The target is an ATP-binding cassette domain-containing protein from Actinomycetes.

Target sequence: MTVVSCENVMHIYHLEGNEVIALRGVDLQVEEGESVALLGPSGAGKSTLLWLLAGLLRPSAGGLRVLGRDVEKLGPGALTRLRAREIGIVLQNPARNVFAHATAAQNVANAQRIARSRRASRSRPVNELLGRVGLADLAGRPAGRLSGGEQQRLAVAIALAHRPKLLLADEPTSQLDRESADAVIDLLREAGAENGATVVVVTHDPAVGAAFDRGLTIRDGRVGTEARDGNEYLVVGRDGSVQLPPALQELLPPGTRARARALPDGVELRRVHEGEDG

Starting minibinder: MKKKKLSKEEKNKILLKFVLKMMKKFFEDMGIDEEKSEKMLKVIYETLSKGDEKKFLDKMGEILGDDELILAAFLYHATVSFFEIAVNIFEAQN

The predicted pose of the binder on its target:
């Protein structure tokens, strides 16, 4: 089952007579249970795409389906219910994911109560969730007294408290040391395996991106490459364009001309140097 | 495209307008009624330029209710993110 379907998704921000095209035609299919990393530099459209998947924005153009629903056709009430029942979110700053004065246990219990989903009777016991994120012994500790790494693990428990089908994480490890980051990454991967959740992570760190089943680069609002099963692929856009990875740009620098030649099952691109036209 | 040299105050005014516009769209898509939306936009206006997260969360909690504090935290994140987007737009034009 396809959980996320983007068909030529575009999004434009308008700022006082200026426009920035954040997404320029994204095609993306994410299947149930997959874990996907969206990788790219700051300003490349990663967060915009994540917010669209969360139902917090409507696309400017294109088709967006999340959990079988056309997001552009949903009213505000339906979007609110979709988010509350089916989507978990982990934010970048650990402190923003938790209620500092409430205990770790209270944070998880409150998330279950607020969700009020039809799955509430199938919610895991709070202590079990805390145990799975390594916080059982800290259940009574105020969340503001937890380390950043502990807060982010608590954030994962909060996001999973209502058994969402889609888990979205926005730079979940960028403010953590390596050991804490690895623990959070492991928990996000386990969410797919254990809960059947589909996981989408936004990150700028290639090492984080490499930890997930699929890695997709997003640059200048487009998908450039896909990494899967140890292989890396260029993605040909609907307009026929491709984005060369930076490593290959040493061979075909920006602004140079290349001669294209058809092969039986592919295309050859050869750089043209001044004076090499034969 | 023309490059304009804006004062710091003029630039911040434009950035704030963008953030308020985008957050209003967020509230509409979330099903928040107009009266509540205007109160929440006022909170953004009062707190964003100073980065006063605690004041933002306290006031949003008063408007949304104590059991919506996770939502208030998310709204702060979205507000800051839209501000960063607006800054990037200005940097690309200069």
């Amino acid at each position: 089952m396809t959980v996320v379907s983007c068909e030529n998704v575009m999004h434009i921000y308008h700022l006082e007579g200026n426009e920035v095209i954040a997404l320029r035609g994204v095609d993306l299919q994410v299947e149930e249970g997959e874990s996907v990393a969206l990788l790219g530099p700051s300003g490349a459209g990663k967060s915009t795409l994540l917010w669209l998947l969360a139902g917090l924005l409507r696309p400017s153009a294109g088709g967006l389906r999340v959990l079988g629903r056309d997001v552009e056709k949903l009213g505000p009430g339906a979007l609110t219910r979709l988010r509350a029942r089916e989507i978990g979110i982990v934010l970048q700053n650990p402190a923003r994911n938790v209620f500092a004065h409430a205990t770790a246990a209270q944070n998880v219990a409150n998330a279950q109560r607020i969700a009020r989903s039809r799955r509430a009777s199938r919610s895991r016991p709070v202590n079990e969730l805390l145990g799975r994120v390594g916080l059982a012994d800290l259940a009574g500790r105020p969340a503001g007294r937890l380390s950043g790494g502990e807060q982010q693990r608590l954030a994962v428990a909060i996001a999973l408290a209502h058994r969402p089908k889609l888990l979205l994480a926005d730079e979940p490890t960028s403010q953590l040391d390596r050991e804490s980051a690895d623990a959070v990454i492991d928990l996000l991967r386990e969410a797919g395996a254990e809960n059947g959740a589909t996981v989408v992570v936004v990150t700028h760190d290639p090492a984080v991106g490499a930890a997930f089943d699929r890695g997709l680069t997003i640059r200048d609002g487009r998908v450039g490459t896909e990494a899967r099963d140890g292989n890396e692929y260029l993605v040909v856009g609907r307009d026929g364009s491709v984005q060369l990875p930076p490593a290959l740009q040493e061979l075909l620098p920006p602004g140079t001309r290349a001669r294209a030649r058809a092969l039986p099952d592919g295309v050859e691109l050869r750089r043209v140097h001044e004076g090499e036209d034969g | 495209m023309k490059k304009k040299k804006l004062s710091k105050e003029e630039k911040n005014k434009i950035l704030l307008k963008f953030v308020l516009k985008m957050m209003k769209k967020f509230f509409e898509d979330m099903g928040i009624d107009e009266e509540k939306s205007e109160k929440m936009l006022k909170v953004i206006y009062e707190t964003l330029s100073k980065g006063d997260e605690k004041k933002f969360l306290d006031k949003m909690g008063e408007i949304l209710g104590d059991d919506e504090l996770i939502l208030a935290a998310f709204l702060y994140h979205a507000t800051v993110s839209f501000f960063e987007i607006a800054v990037n737009i200005f940097e690309a034009q200069n």

All structures and binding effects here are computed predictions, not experimental measurements.

## Variant 1: I70Y

Problem: Ile70, on binder helix 4, packs against the target's Phe99. Should I70Y be considered a predicted downgrade from the starting design?

Solution: No, it is essentially a lateral move, and the starting sequence remains the working design. Tyr70 keeps Phe99, reaches target Asn107, Asn110, Ala111, Ile114 and Ile158, and hydrogen-bonds to the Asn107 backbone. These added contacts do not explain the lack of gain.

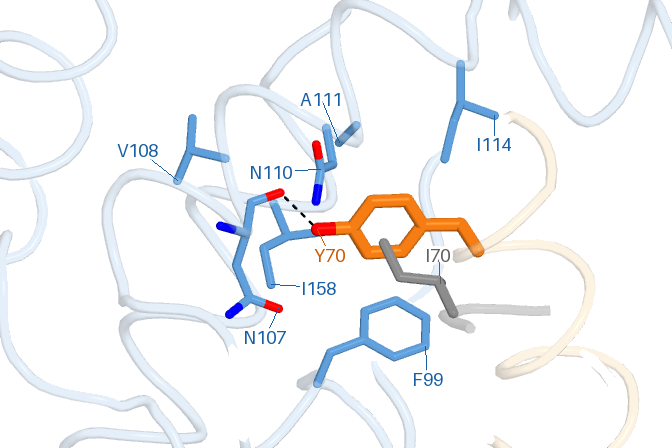
I70Y, with the old side chain gray, the new one orange, and target residues including Phe99, Asn107 and Asn110 blue. Here and below, any dashes link polar atoms that lie close in one sampled model; some don't hold up in repeat predictions, and the text doesn't count them.

## Variant 2: I85D

Problem: Ile85, on binder helix 4, rests on target Tyr13. Does I85D weaken the modelled interaction?

Solution: No, the predicted interaction tightens greatly, and I85D enters the working design. Asp85 meets target Ser47 and hydrogen-bonds to both the backbone and side chain of Thr48, polar groups that probably suit a carboxylate. The binder shifts: its Ser81 gains a hydrogen bond to target Arg96, while its Asp29 loses a salt bridge to Arg58.

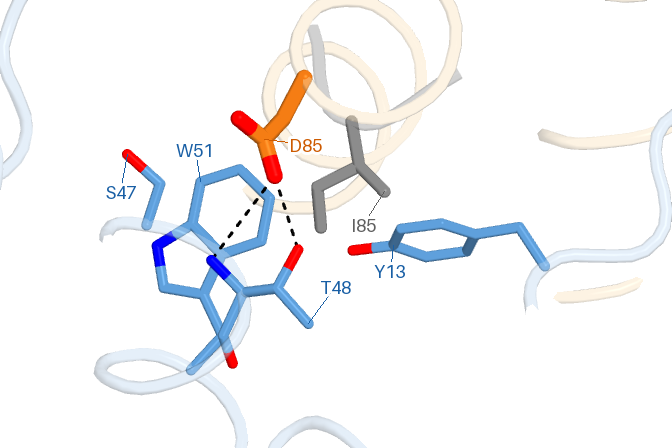
I85D near target Tyr13, Ser47, Thr48 and Trp51, with the old binder laid onto the new pose.

## Variant 3: I89S

Problem: The binder's Ile89, on helix 4, lies against target Val20, Ala22 and Gly43. What happens to predicted binding with I89S?

Solution: It gets much weaker, so Ile89 stays. The variant cannot be placed reliably on the target. Serine is probably too small and polar to cover this nonpolar patch.

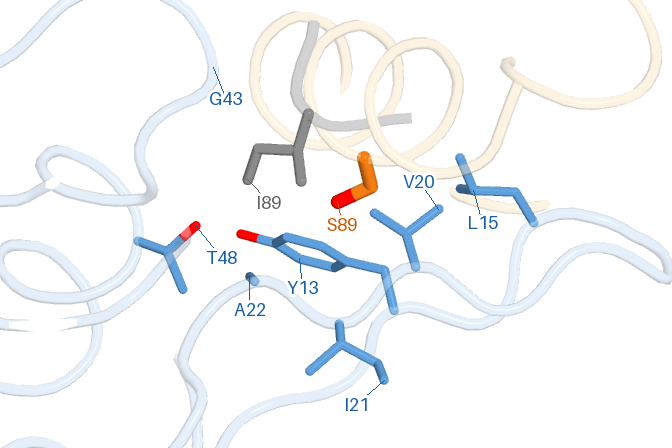
I89S laid onto the earlier design's pose, near target Val20, Ala22 and Gly43.

## Variant 4: F90S

Problem: Phe90, on binder helix 4, covers target Asn18 and Val20. Is F90S bad news for predicted binding?

Solution: Yes, predicted binding suffers badly, and Phe90 is retained. No dependable bound arrangement emerges. The ring likely supplies a broad surface against the target's strand residues that serine cannot replace.

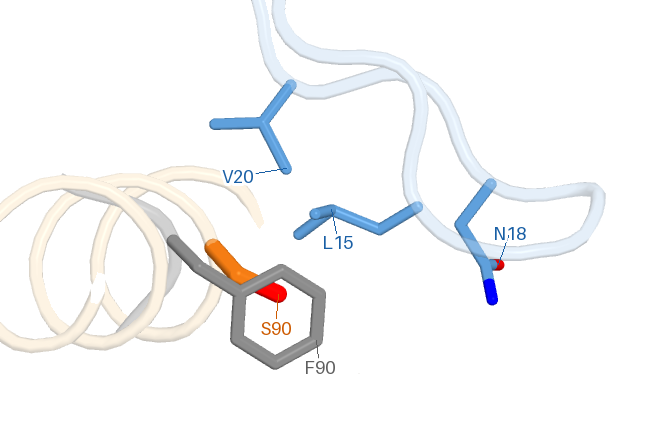
F90S beside target Leu15, Asn18 and Val20.

## Variant 5: D67N

Problem: Asp67, on binder helix 4, forms a salt bridge with target Arg113 and touches Ile114. Is the D67N variant predicted to bind more strongly?

Solution: No, it is expected to bind far more weakly and is set aside. Its placement is uncertain. Asparagine has nearly the same shape as aspartate, which suggests that the negative charge is what matters beside Arg113.

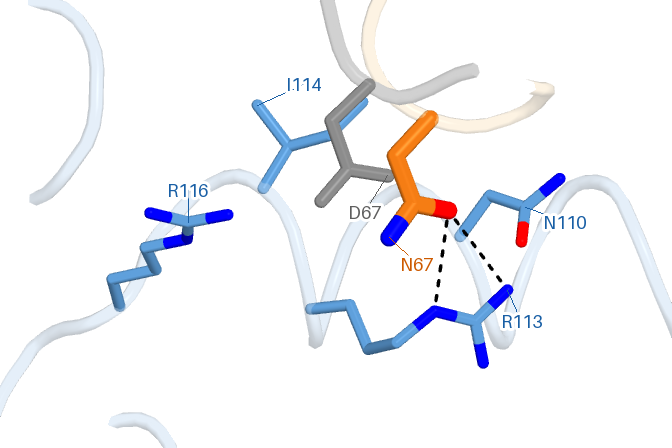
D67N with target Asn110, Arg113, Ile114 and Arg116.

## Variant 6: Q93R

Problem: Gln93, near the end of binder helix 4, hydrogen-bonds to the backbone of target Ile21. Should Q93R count as a predicted downgrade from the working design?

Solution: Yes, a large one, so Gln93 stays. Arg93 keeps the hydrogen bond but brings a positive charge close to target Arg24, making repulsion a plausible cause. Elsewhere, binder Phe18 loses contact with target Tyr13 and Leu15.

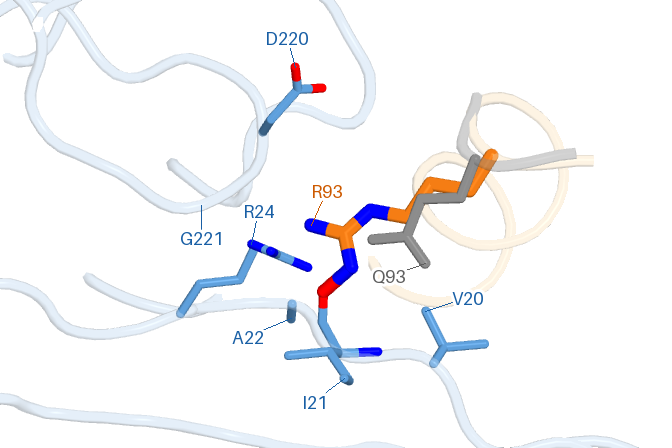
Q93R near target Val20, Ile21 and Arg24.

## Variant 7: D67E+Q93S

Problem: Binder Asp67 pairs with target Arg113, and binder Gln93 bonds to the target's Ile21 backbone. Does D67E+Q93S weaken the computed interaction?

Solution: Yes, the predicted interaction weakens sharply, and neither mutation is kept. There is no trustworthy pose to inspect. Glutamate may carry the charge too far out, and serine may fall short of Ile21, but their effects cannot be separated.

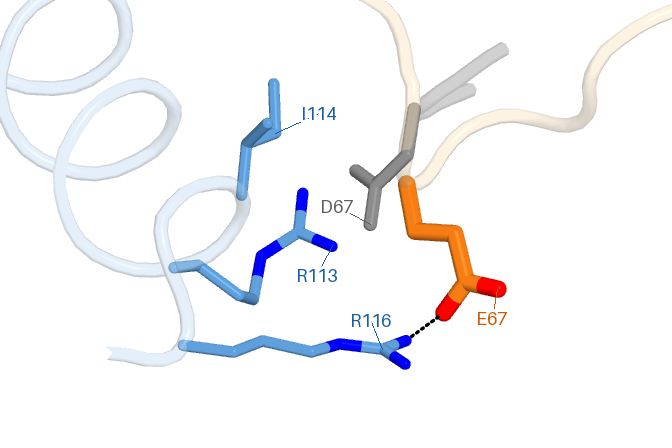
D67E beside target Arg113, Ile114 and Arg116.

## Variant 8: F26L+F74W

Problem: Phe26, on binder helix 1, grazes target Leu56, while Phe74, on helix 4, presses against target Ile89 and Leu91. What happens to modelled binding with F26L+F74W?

Solution: It gets much weaker, and both phenylalanines remain. The variant finds no convincing position on the target. Tryptophan may be too bulky for this hydrophobic site, although F26L could also contribute.

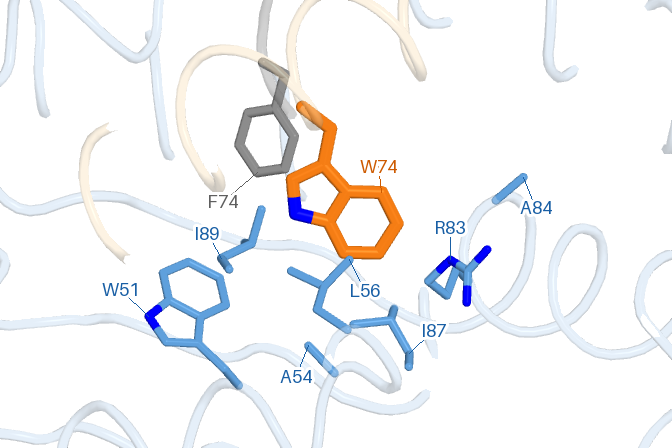
F74W among target residues including Trp51, Leu56 and Ile89.

## Variant 9: F82I

Problem: Phe82, on binder helix 4, sits against target Trp51, Leu56 and Leu57. Is F82I bad news for predicted binding?

Solution: No, good news: predicted binding rises, and F82I joins the working design. Ile82 keeps those partners and adds target Tyr13, while the binder's own Leu57 reaches target Phe99. A compact, branched side chain may fit this hydrophobic surface better than a flat ring.

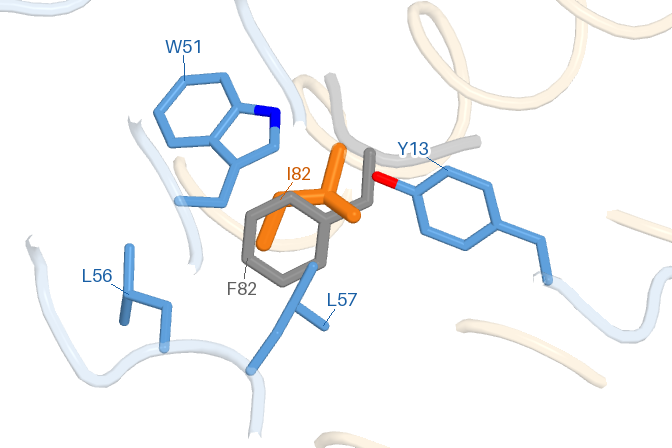
F82I with target Tyr13, Trp51, Leu56 and Leu57.

## Variant 10: D85M

Problem: Binder Asp85 touches target Ser47 and hydrogen-bonds to Thr48. Is the D85M variant predicted to bind more strongly?

Solution: No, it is predicted to bind far more weakly, so Asp85 stays. The bound arrangement is unresolved, but methionine cannot reproduce the carboxylate's hydrogen bonds. Both isoleucine and methionine fare much worse than aspartate, suggesting that this site needs a good hydrogen-bond acceptor.

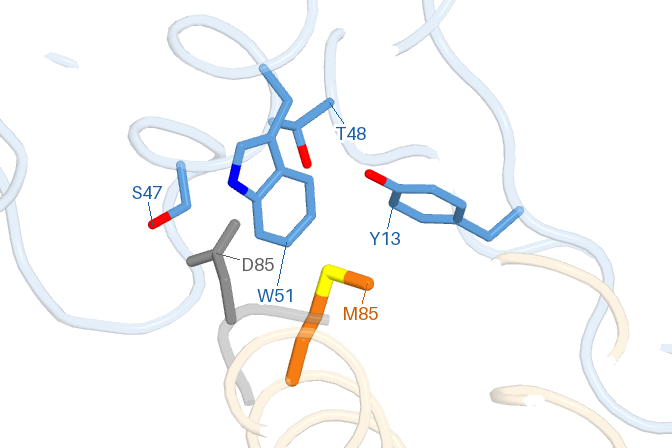
D85M near target Tyr13, Ser47, Thr48 and Trp51.

## Variant 11: N88S

Problem: Asn88, on binder helix 4, only brushes the target loop residues Ser42 and Gly43. Should N88S be considered a predicted downgrade?

Solution: Yes, a large downgrade, and Asn88 is retained. Ser88 skims the same residues, so local contacts do not explain the drop. The loss of binder Asp67's salt bridge to target Arg113 and binder Ser81's hydrogen bond to target Arg96 may contribute.

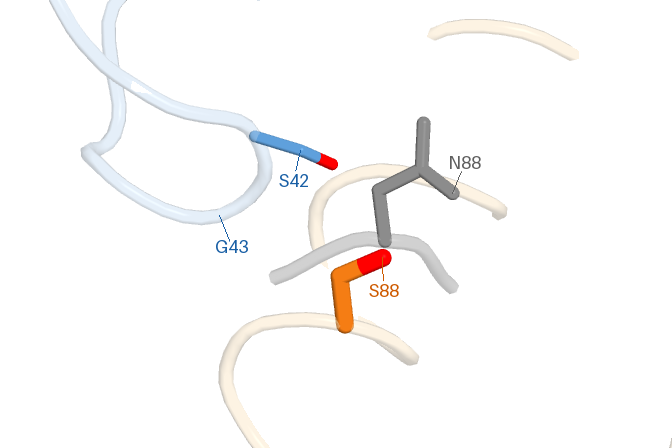
N88S beside target Ser42 and Gly43.

## Variant 12: I14M+I70Y

Problem: Ile14, on binder helix 1, touches target Leu15, and binder Ile70 now contacts target Phe99, Asn110 and Ile114. Does I14M+I70Y weaken the modelled interaction?

Solution: No, the predicted interaction tightens, and both mutations enter the working design. Met14 lies against target Glu16, while Tyr70 keeps the isoleucine's partners and adds a hydrogen bond to Asn110. Either change might help. I70Y alone is neutral in the starting design, but that pose differs, so neither mutation can take the credit.

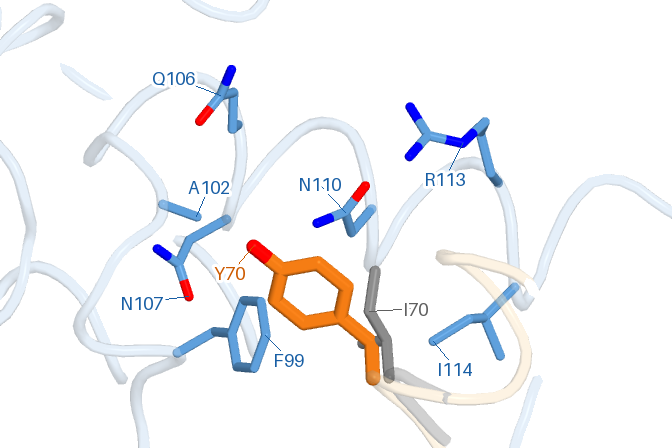
I70Y with target residues including Phe99, Asn110 and Ile114.

## Variant 13: S81A

Problem: Ser81, on binder helix 4, touches target Trp51 and hydrogen-bonds to Arg96. What happens to predicted binding with S81A?

Solution: It is roughly unchanged, and the working design keeps Ser81. Ala81 still touches Trp51 but cannot form the hydrogen bond. That bond seems dispensable, perhaps because binder Glu84 also engages Arg96 through a salt bridge.

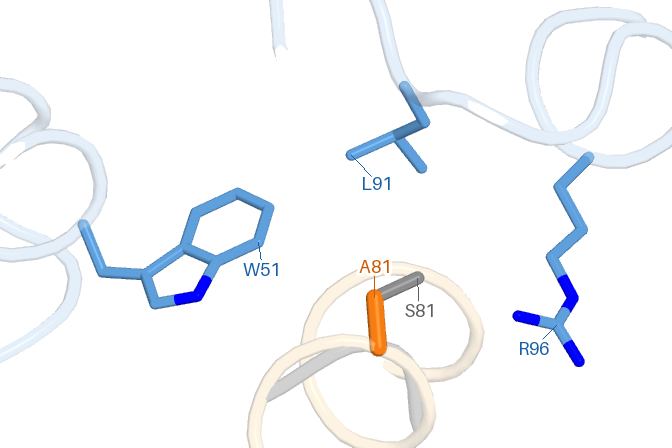
S81A near target Trp51, Leu91 and Arg96.

## Variant 14: A86L+F90D

Problem: On binder helix 4, Ala86 nestles against target Tyr13 and Leu15, and Phe90 covers target Asn18 and Val20. Is A86L+F90D bad news for computed binding?

Solution: Yes, predicted binding suffers greatly, and the pair is dropped. The binder shifts, Leu86 retains only Tyr13, and Asp90 has no consistent partner. Losing the ring is a likely cause, as F90S suggests, though the larger leucine may also crowd the interface.

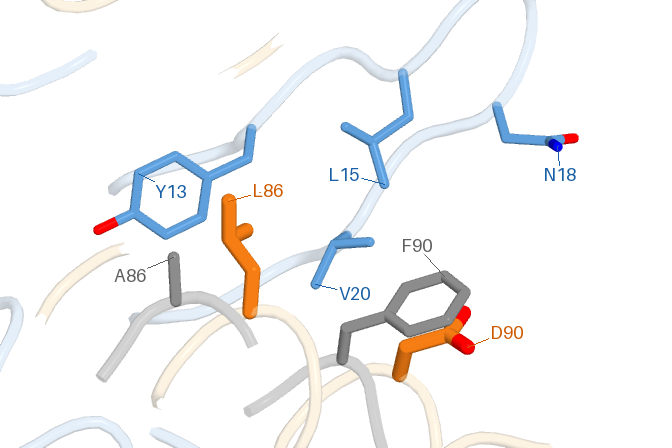
A86L+F90D with target Tyr13, Leu15, Asn18 and Val20.

## Variant 15: Y70F+F83M

Problem: Binder Tyr70 contacts target Phe99 and Ile114 and hydrogen-bonds to Asn110, while Phe83, also on binder helix 4, rests on target Leu15. Is Y70F+F83M predicted to bind more strongly?

Solution: No, it is expected to bind far more weakly, and neither mutation is kept. In a shifted pose, Phe70 moves to target Ile89 and Leu91, and Met83 makes no lasting contact. Earlier working designs manage without a hydroxyl at position 70, so losing the Phe83 ring may matter, but neither change is tested alone.

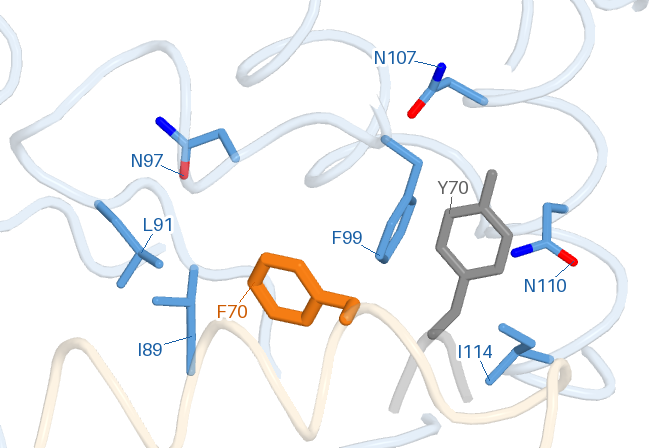
Y70F among target residues including Ile89, Leu91, Phe99 and Asn110.

## Variant 16: M22Y+A78I

Problem: Met22, on binder helix 1, lightly touches target Leu56 and Leu57, and Ala78, on helix 4, just reaches target Leu56 and Leu91. Should M22Y+A78I count as a predicted downgrade?

Solution: Yes, a downgrade, so the working design stands. Tyr22 packs against target Leu57, and Ile78 against Leu56 and Leu91. Closer contact does not explain the loss, though the added bulk might strain the binder's own packing.

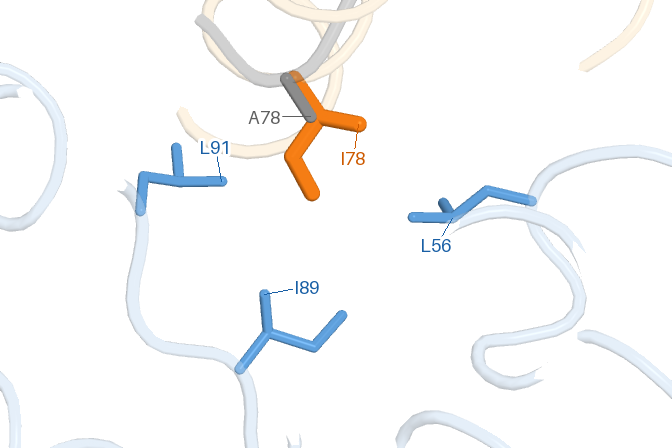
A78I beside target Leu56, Ile89 and Leu91.

## What the predictions favor

The best design carries I14M+I70Y+F82I+I85D and is predicted to bind far better than the start, with a confidently modelled interface.

Final sequence: MKKKKLSKEEKNKMLLKFVLKMMKKFFEDMGIDEEKSEKMLKVIYETLSKGDEKKFLDKMGEILGDDELYLAAFLYHATVSIFEDAVNIFEAQN

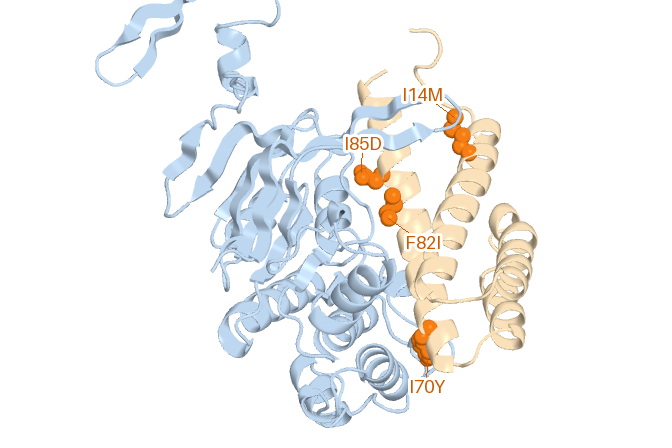
The final complex, with the target pale blue, the binder pale orange and the side chains that differ from the start as orange spheres.

Binder helix 4 carries most of the interface. The predictions favor aspartate at position 85, hydrogen-bonded to target Thr48 and Trp51, and at 67, paired with target Arg113 and Arg116. They also favor keeping binder Asn88 and Gln93, which in the final model bond to target Ser42 and the Ile21 backbone, respectively.

For packing, they favor branched hydrophobic side chains at binder positions 82 and 89 and an aromatic ring at 90. Met14, Tyr70, Phe74, Phe83 and the small alanines at 78 and 86 are supported only by paired mutations, while position 81 accepts serine or alanine.

The predictions argue against hydrophobic residues at 85, removing the charge at 67, serine at 88, 89 or 90, and a positive charge near target Arg24. Extra bulk or extra contacts alone do not ensure better predicted binding.